# Fitting a minibinder to an acyl carrier protein

The target is an acyl carrier protein from Nocardioides glacieisoli: MRPSLTTAGAVPGARLDSALGRDQKSPARKGTSPMDEFLQFVAEIFEVDVSAISPDTRYGEIPEWDSLMHLRLIGEIEERYEVELPLDDASDIQTLRDFYALTQA

The starting design is an 83-residue minibinder: MSEEEEEEERLKRYARLIVKMLKKDNPELRDAVRENGKEAFKEAAKVFLELLRNRRLPVGRPEDIEEAIEENPEELIEIVLEN

In silico complex, binder last:
């Protein structure tokens, strides 16, 4: 059964700062676009630095974004954006860009 | 119209979402439900909801979602049986 295979934390002691880029941040844009605000919100829910994700980040690509977190994200996003996401589209989302697009429909 | 009715609808909506994710994570579930019916579905749902117990959900408690699933399992089973 697949839920017992939640190896998202397969690197238990390695979640330290190496991928956060706290002082190695070299992003091209400092703007506060609505997409950037969405990514910051999602990063807070994932408990990662926003530099660890992007609009092209895919479901399952990082260990923080598994099926259980996906369910939480849907609810958190619906409350934050005061919308009701279409269930079929929300359950099948593959990228954060597409997730954000559903909030704007 | 009432806040209680809205909360019940939200719980039912999340129950459907949970079943869609359960199916997505368990490709063998459709065959198991086809062979063993409601019992296979309820067992799989119970296990999945137990994993959710340690995660914060913005909707109800896991017990409330489990109750929503038990209230109308046939509709949720149809989601599993769909191709």
């Amino acid at each position: 059964m697949r839920p017992s295979l939640t190896t998202a934390g397969a690197v238990p002691g390695a979640r330290l700062d190496s991928a956060l880029g706290r002082d190695q941040k070299s992003p091209a844009r400092k703007g506060t676009s609505p997409m950037d605000e969405f990514l910051q919100f999602v990063a807070e829910i994932f408990e990662v630095d926003v530099s660890a994700i992007s609009p092209d980040t895919r479901y399952g690509e990082i260990p923080e974004w598994d099926s259980l977190m996906h369910l939480r994200l849907i609810g958190e996003i619906e409350e934050r954006y005061e919308v009701e996401l279409p269930l079929d589209d929300a359950s099948d989302i593959q990228t954060l860009r597409d997730f954000y697009a559903l909030t704007q429909a | 119209m009432s806040e209680e009715e809205e909360e019940e609808e939200r719980l039912k909506r999340y129950a459907r979402l949970i079943v869609k994710m359960l199916k997505k994570d368990n490709p063998e579930l459709r065959d198991a439900v086809r062979e063993n019916g409601k019992e296979a579905f309820k067992e799989a749902a119970k296990v999945f909801l137990e994993l959710l117990r340690n995660r914060r959900l913005p909707v109800g408690r896991p017990e409330d979602i489990e109750e929503a699933i038990e209230e109308n399992p046939e509709e949720l089973i149809e989601i599993v049986l769909e191709n």

The site is mostly helical. The target's L68, L71, I74 and L87 offer a hydrophobic surface, bordered by acidic D66, E78, E84 and D88 and basic R72. The binder meets it with helix 1, helix 3 and the loop that follows.

Every structure and every effect on binding here is a computational prediction, not a measurement. Each mutant is built on the running best and compared with it, and all swaps are in the binder.

## Helices 1 and 3 along the site

Problem: What does R16E/F48N/L51F do to the starting design?

Solution: It is predicted to be strongly deleterious, and no reliable pose emerges. F48 and L51 lay against the target's L68, with F48 also reaching L71, while R16 only grazed target L87. Polar asparagine seems a poor partner for leucines, but the three swaps cannot be separated.

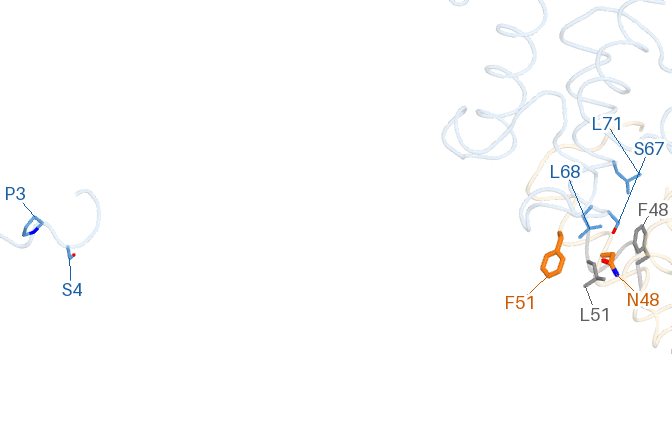
F48N and L51F near target S67, L68 and L71, with old side chains in gray, new ones in orange and target residues in blue. These views use one predicted model apiece and draw its polar contacts as dashes; the text counts only contacts that most of the models share.

Problem: How does L17F/K24R/R55K fare?

Solution: Predicted affinity decreases. In helix 1, F17 adds the target's H70, A90 and S91 to leucine's contacts, and R24 reaches target Y59. However, K55 in helix 3 loses arginine's hold on target D66 and L68, and binder R13 loses its salt bridge to target E78. The new contacts may not repay those losses.

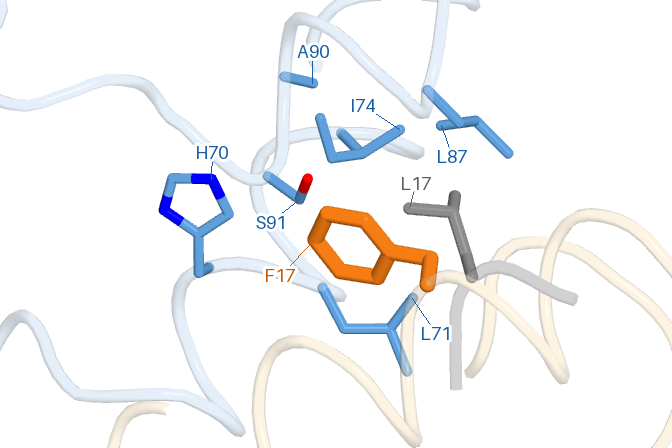
L17F among target H70, L71, I74, L87, A90 and S91.

## Helix 1 and the acidic rim

Problem: What happens with R13A alone?

Solution: The result is a large predicted loss, with no dependable pose. R13 paired with the target's E78, lay along E84 and L87, and hydrogen-bonded to the L85 backbone. Alanine has neither the reach nor the charge, which suggests that arginine anchors this edge.

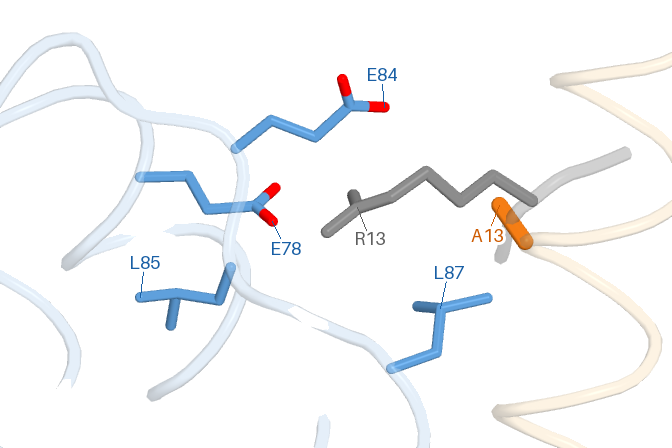
R13A laid onto the earlier pose, beside target E78, E84, L85 and L87.

Problem: And R10Q/R13Q?

Solution: The pair is predicted to destabilize the complex. Q10 hydrogen-bonds to the target's E84, where R10 had no stable contact, but Q13 only brushes target L87. The pose shifts, and binder K20 loses its salt bridge to target D88. Neutral glutamine appears to be a poor substitute for positive charge here.

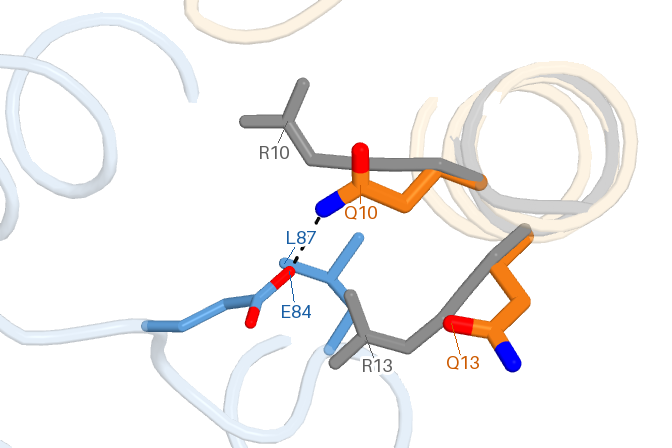
R10Q and R13Q near target E84 and L87, with the old binder laid onto the new pose.

## The hydrophobic surface and its borders

Problem: What comes of Y14W, in helix 1?

Solution: It is predicted to be beneficial and becomes the running best. Tyrosine touched only the target's G75, whereas tryptophan also covers L71 and I74. The larger ring probably buries more hydrophobic surface, helped by the room a glycine leaves.

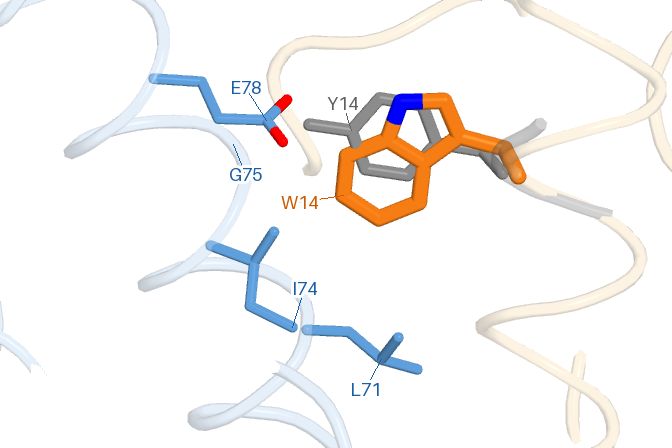
Y14W beside target L71, I74, G75 and E78.

Problem: How does I18V/R56G compare?

Solution: Predicted affinity increases, and both swaps carry forward. V18 keeps isoleucine's contact with the target's L71. In the loop, R56 paired with target E47 but also pressed against target R72, so glycine may relieve repulsion between like charges. The rim rearranges too: binder R13 trades target E78 and E84 for D88, while binder R10 pairs with E84. Neither swap can take sole credit.

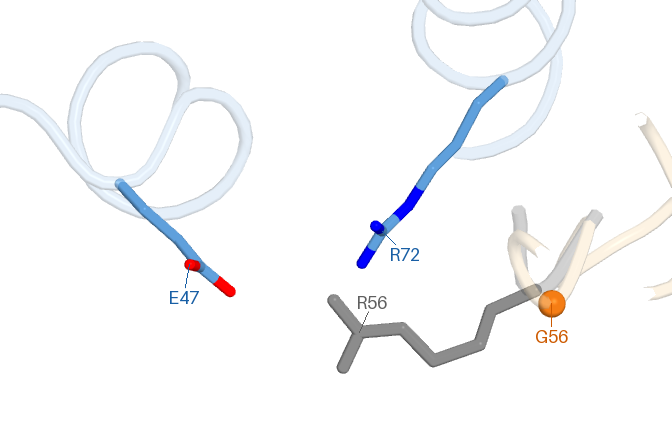
R56G near target E47 and R72.

Problem: What about R10P/D25W, at opposite ends of the helix 1 face?

Solution: A large loss is predicted, and the binder finds no convincing pose. R10 had formed salt bridges with the target's E78 and E84, and D25 a hydrogen bond with target S67. Proline removes a charge and can distort a helix, while tryptophan may crowd the serine. Either could be responsible.

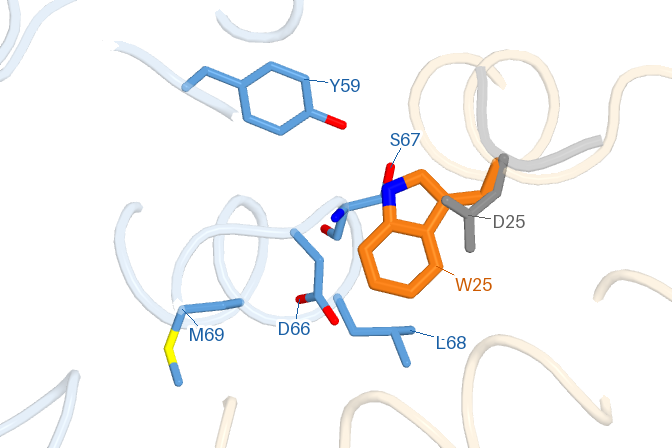
D25W laid onto the earlier pose, near target Y59, D66, S67, L68 and M69.

## The patch around the target's S67 and L68

Problem: What does L51I/R55S do in helix 3?

Solution: It is predicted to be deleterious. I51 still meets the target's L68, but S55 gives up arginine's contact with that leucine and its salt bridge to target D66. Binder P58 also leaves target R72. Serine is probably too short to do arginine's job, though isoleucine may share the blame.

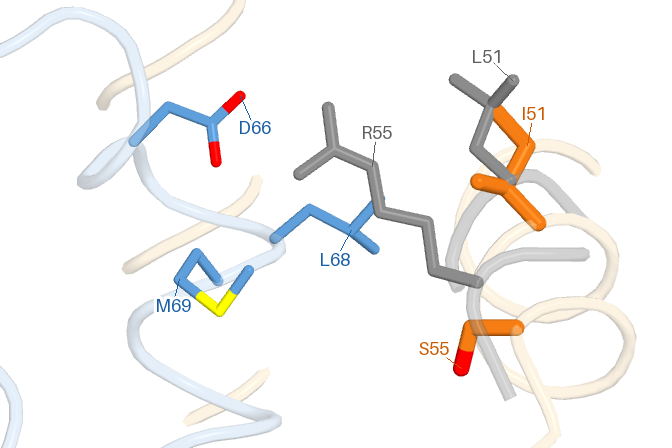
L51I and R55S beside target D66, L68 and M69.

Problem: How does the complex respond to D25N?

Solution: Predicted affinity decreases sharply. D25 hydrogen-bonded to the target's S67, but the binder now adopts a different pose, with N25 against target L87. Since the side chains are nearly the same shape, the negative charge may help select the original orientation.

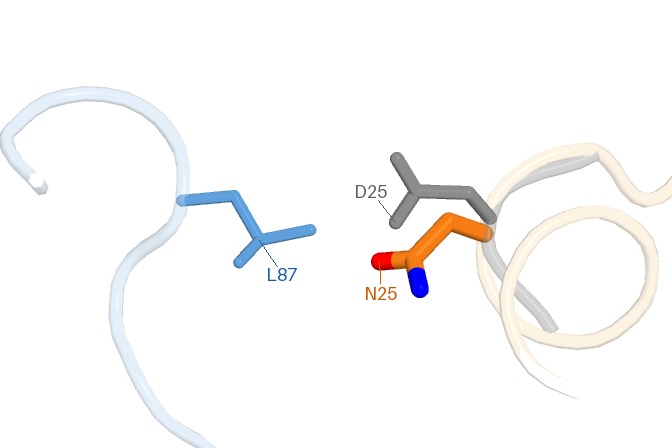
D25N near target L87, with the old binder laid onto the new pose.

Problem: Where does K24S/R55K/V59G lead?

Solution: It is predicted to destabilize the complex greatly, leaving no trustworthy pose. K24 had rested against the target's S91, R55 against D66 and L68, and loop residue V59 against G75. Trimming all three side chains may remove too much support at once.

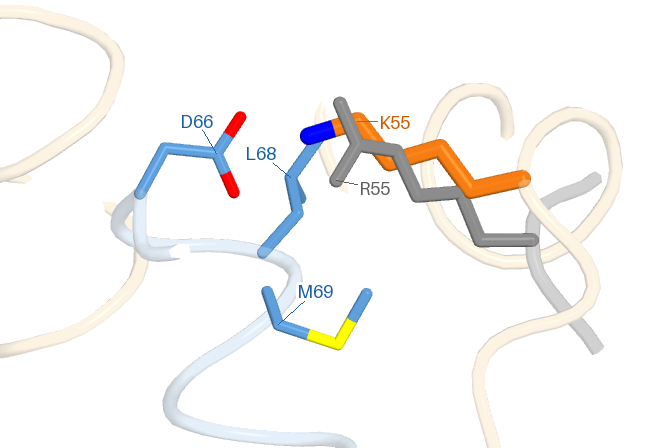
R55K laid onto the earlier pose, near target D66, L68 and M69.

## The loop and the two contact helices

Problem: What is the effect of L57M, in the loop?

Solution: This is a predicted gain, and M57 joins the running best. Leucine lay against the target's R72, while methionine makes no persistent target contact in this model. The contacts do not explain the improvement.

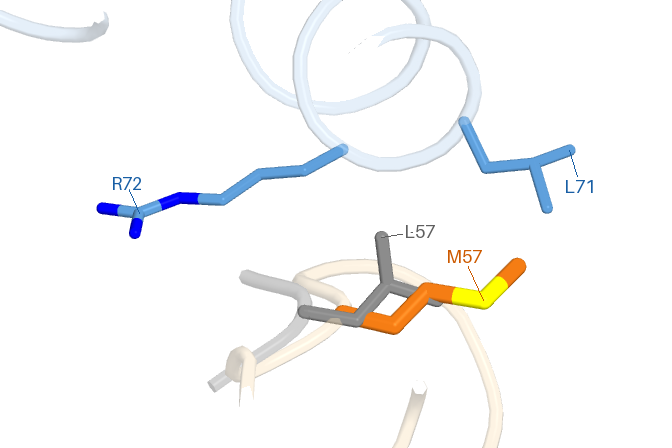
L57M near target L71 and R72.

Problem: What about L51A, in helix 3?

Solution: The swap is predicted to be strongly deleterious. Alanine still touches the target's L68, yet helix 1 changes partners: binder R13 and R16 lose their salt bridges to target D88, R13 returns to target E78, and binder W14 leaves target L87. A smaller side chain may let the binder settle differently.

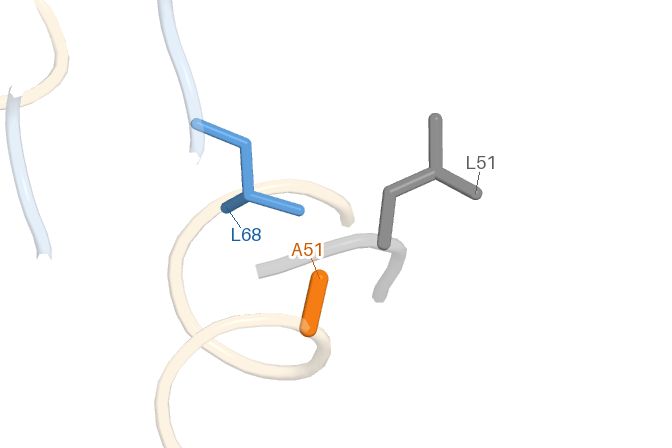
L51A beside target L68.

Problem: How does M21Q/D25H/G56W fare?

Solution: Predicted affinity decreases. M21 in helix 1 spanned the target's Y59, S67, H70, L71 and S91. Glutamine drops Y59 and S67, though it hydrogen-bonds to the S91 backbone. H25 keeps a hydrogen bond to target S67, and W56 adds packing against target R72 and G75. Losing methionine's broad coverage is one plausible cause.

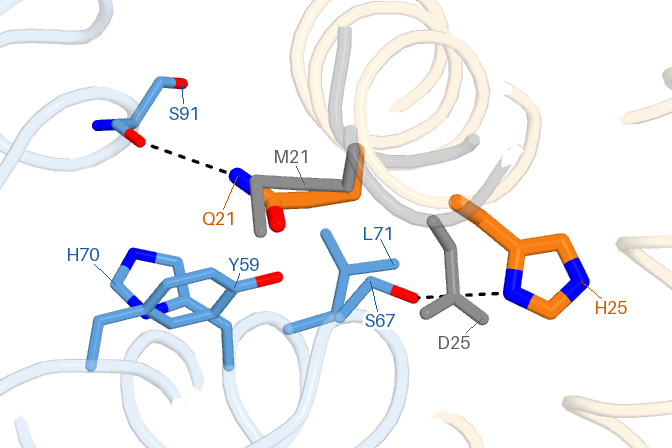
M21Q and D25H beside target Y59, S67, H70, L71 and S91.

Problem: What follows from W14H/L51Y?

Solution: The predicted loss is large. W14 covered the target's I74 and L87, but the smaller, more polar histidine makes no lasting contact. Y51 still meets target L68, while binder R13 and R16 let go of target D88. This fits a preference for a large hydrophobic ring at binder position 14, although tyrosine may contribute.

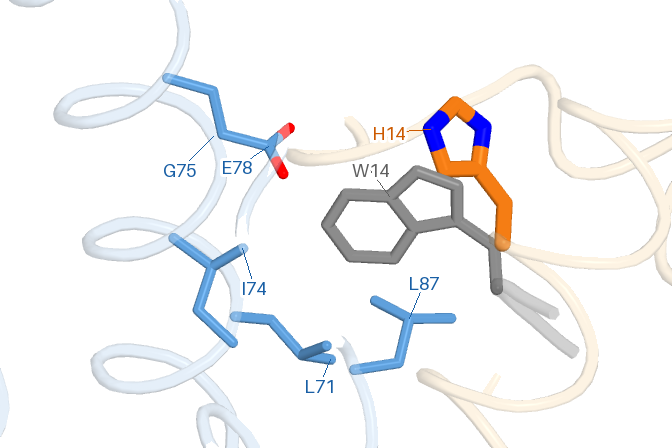
W14H near target L71, I74, G75, E78 and L87.

Problem: What does R16N/L51I change?

Solution: It is predicted to destabilize the complex substantially. N16 loses arginine's salt bridge to the target's D88, and I51 stays against target L68. Binder K20 picks up D88 as R13 releases it, and binder V18 leaves target L71. The lost charge may matter, but this swap is not isolated.

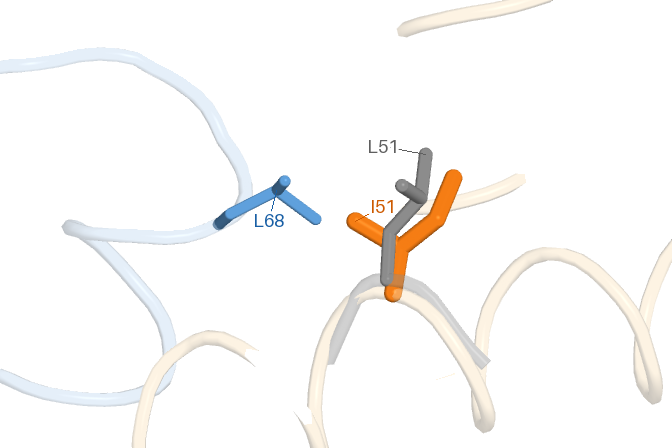
L51I beside target L68.

## Helix 3 and its surroundings

Problem: What happens with F48Y?

Solution: Predicted affinity decreases steeply. Tyrosine hydrogen-bonds to the target's S67 and keeps L68, but loses phenylalanine's contact with L71. Binder V18 also leaves that leucine. The added hydroxyl seems to gain a polar bond at the expense of more useful hydrophobic packing.

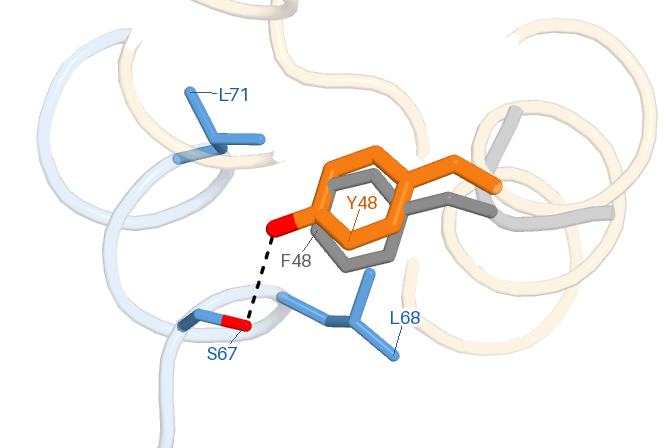
F48Y beside target S67, L68 and L71.

Problem: And K20R/F48K?

Solution: This mutant is predicted to be strongly deleterious. In a different pose, K48 pairs with the target's D88, away from the leucines F48 covered. R20 loses lysine's contacts with target S91 and the D88 backbone. As with asparagine and tyrosine, polarity at binder position 48 appears unwelcome.

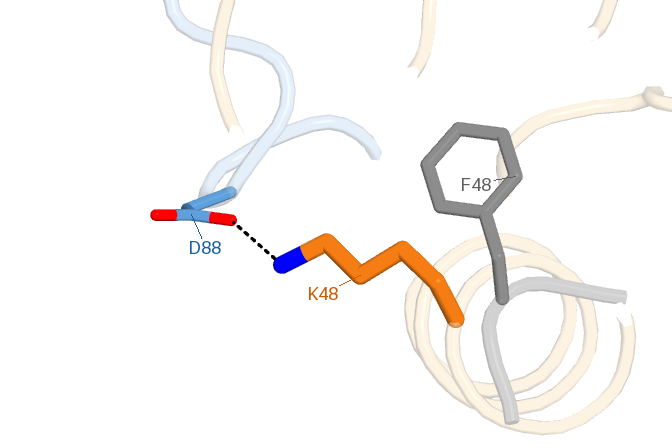
F48K near target D88, with the old binder laid onto the new pose.

Problem: What does N26D/L51A/P62V do?

Solution: It is predicted to stabilize the complex, and all three swaps are kept. A51 touches the target's L68, as leucine did. Binder positions 26, in a loop, and 62, in helix 4, make no stable target contact before or after, and binder D25 loses its hydrogen bond to target S67. Because L51A alone was a large predicted loss, one or both companions apparently compensate, though the contacts do not show how.

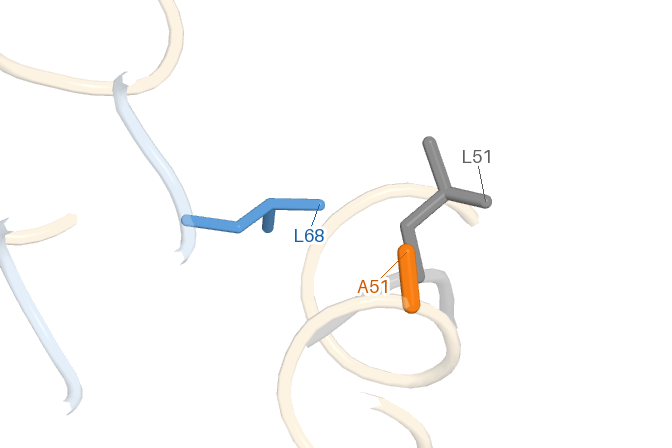
L51A against target L68.

## What this target wants

The best design overall carries Y14W/I18V/N26D/L51A/R56G/L57M/P62V. It is a large predicted gain over the start, with a confidently modelled interface.

Its sequence is: MSEEEEEEERLKRWARLVVKMLKKDDPELRDAVRENGKEAFKEAAKVFLEALRNRGMPVGRVEDIEEAIEENPEELIEIVLEN

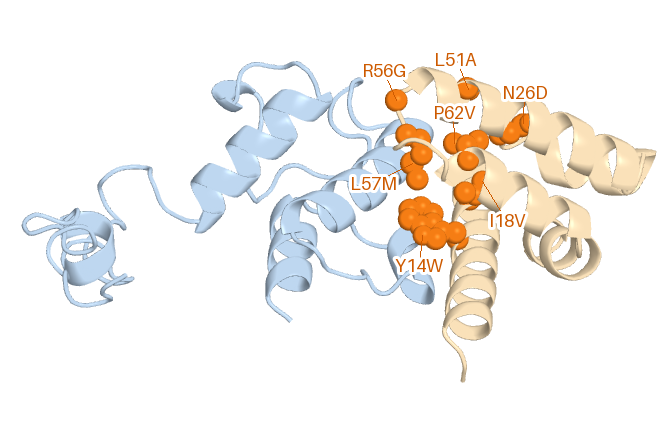
The final complex, with the target in pale blue, the binder in pale orange and side chains that differ from the start as orange spheres.

The predictions favor a hydrophobic center. The binder's L17, V18, M21, F48, L52 and M57 gather around the target's L71, while W14 covers target I74, G75 and L87. The clearest evidence is for tryptophan at position 14 and phenylalanine at 48, where even an added hydroxyl is costly.

Along the acidic rim, they favor arginines. Binder R10 pairs with target E78 and E84, R13 and R16 with D88, R55 with D66, and R61 with E78. Only R13 is tested by a single swap, so support for the others is less direct. Near target S67, binder position 25 does best as aspartate, even though its hydrogen bond is dispensable.

The predictions argue against polar side chains on the target's leucines, against shortening the rim arginines and, more tentatively, against a positive charge at binder position 56 beside target R72. Position 51 depends on context: alanine is favored only in the company of N26D/P62V.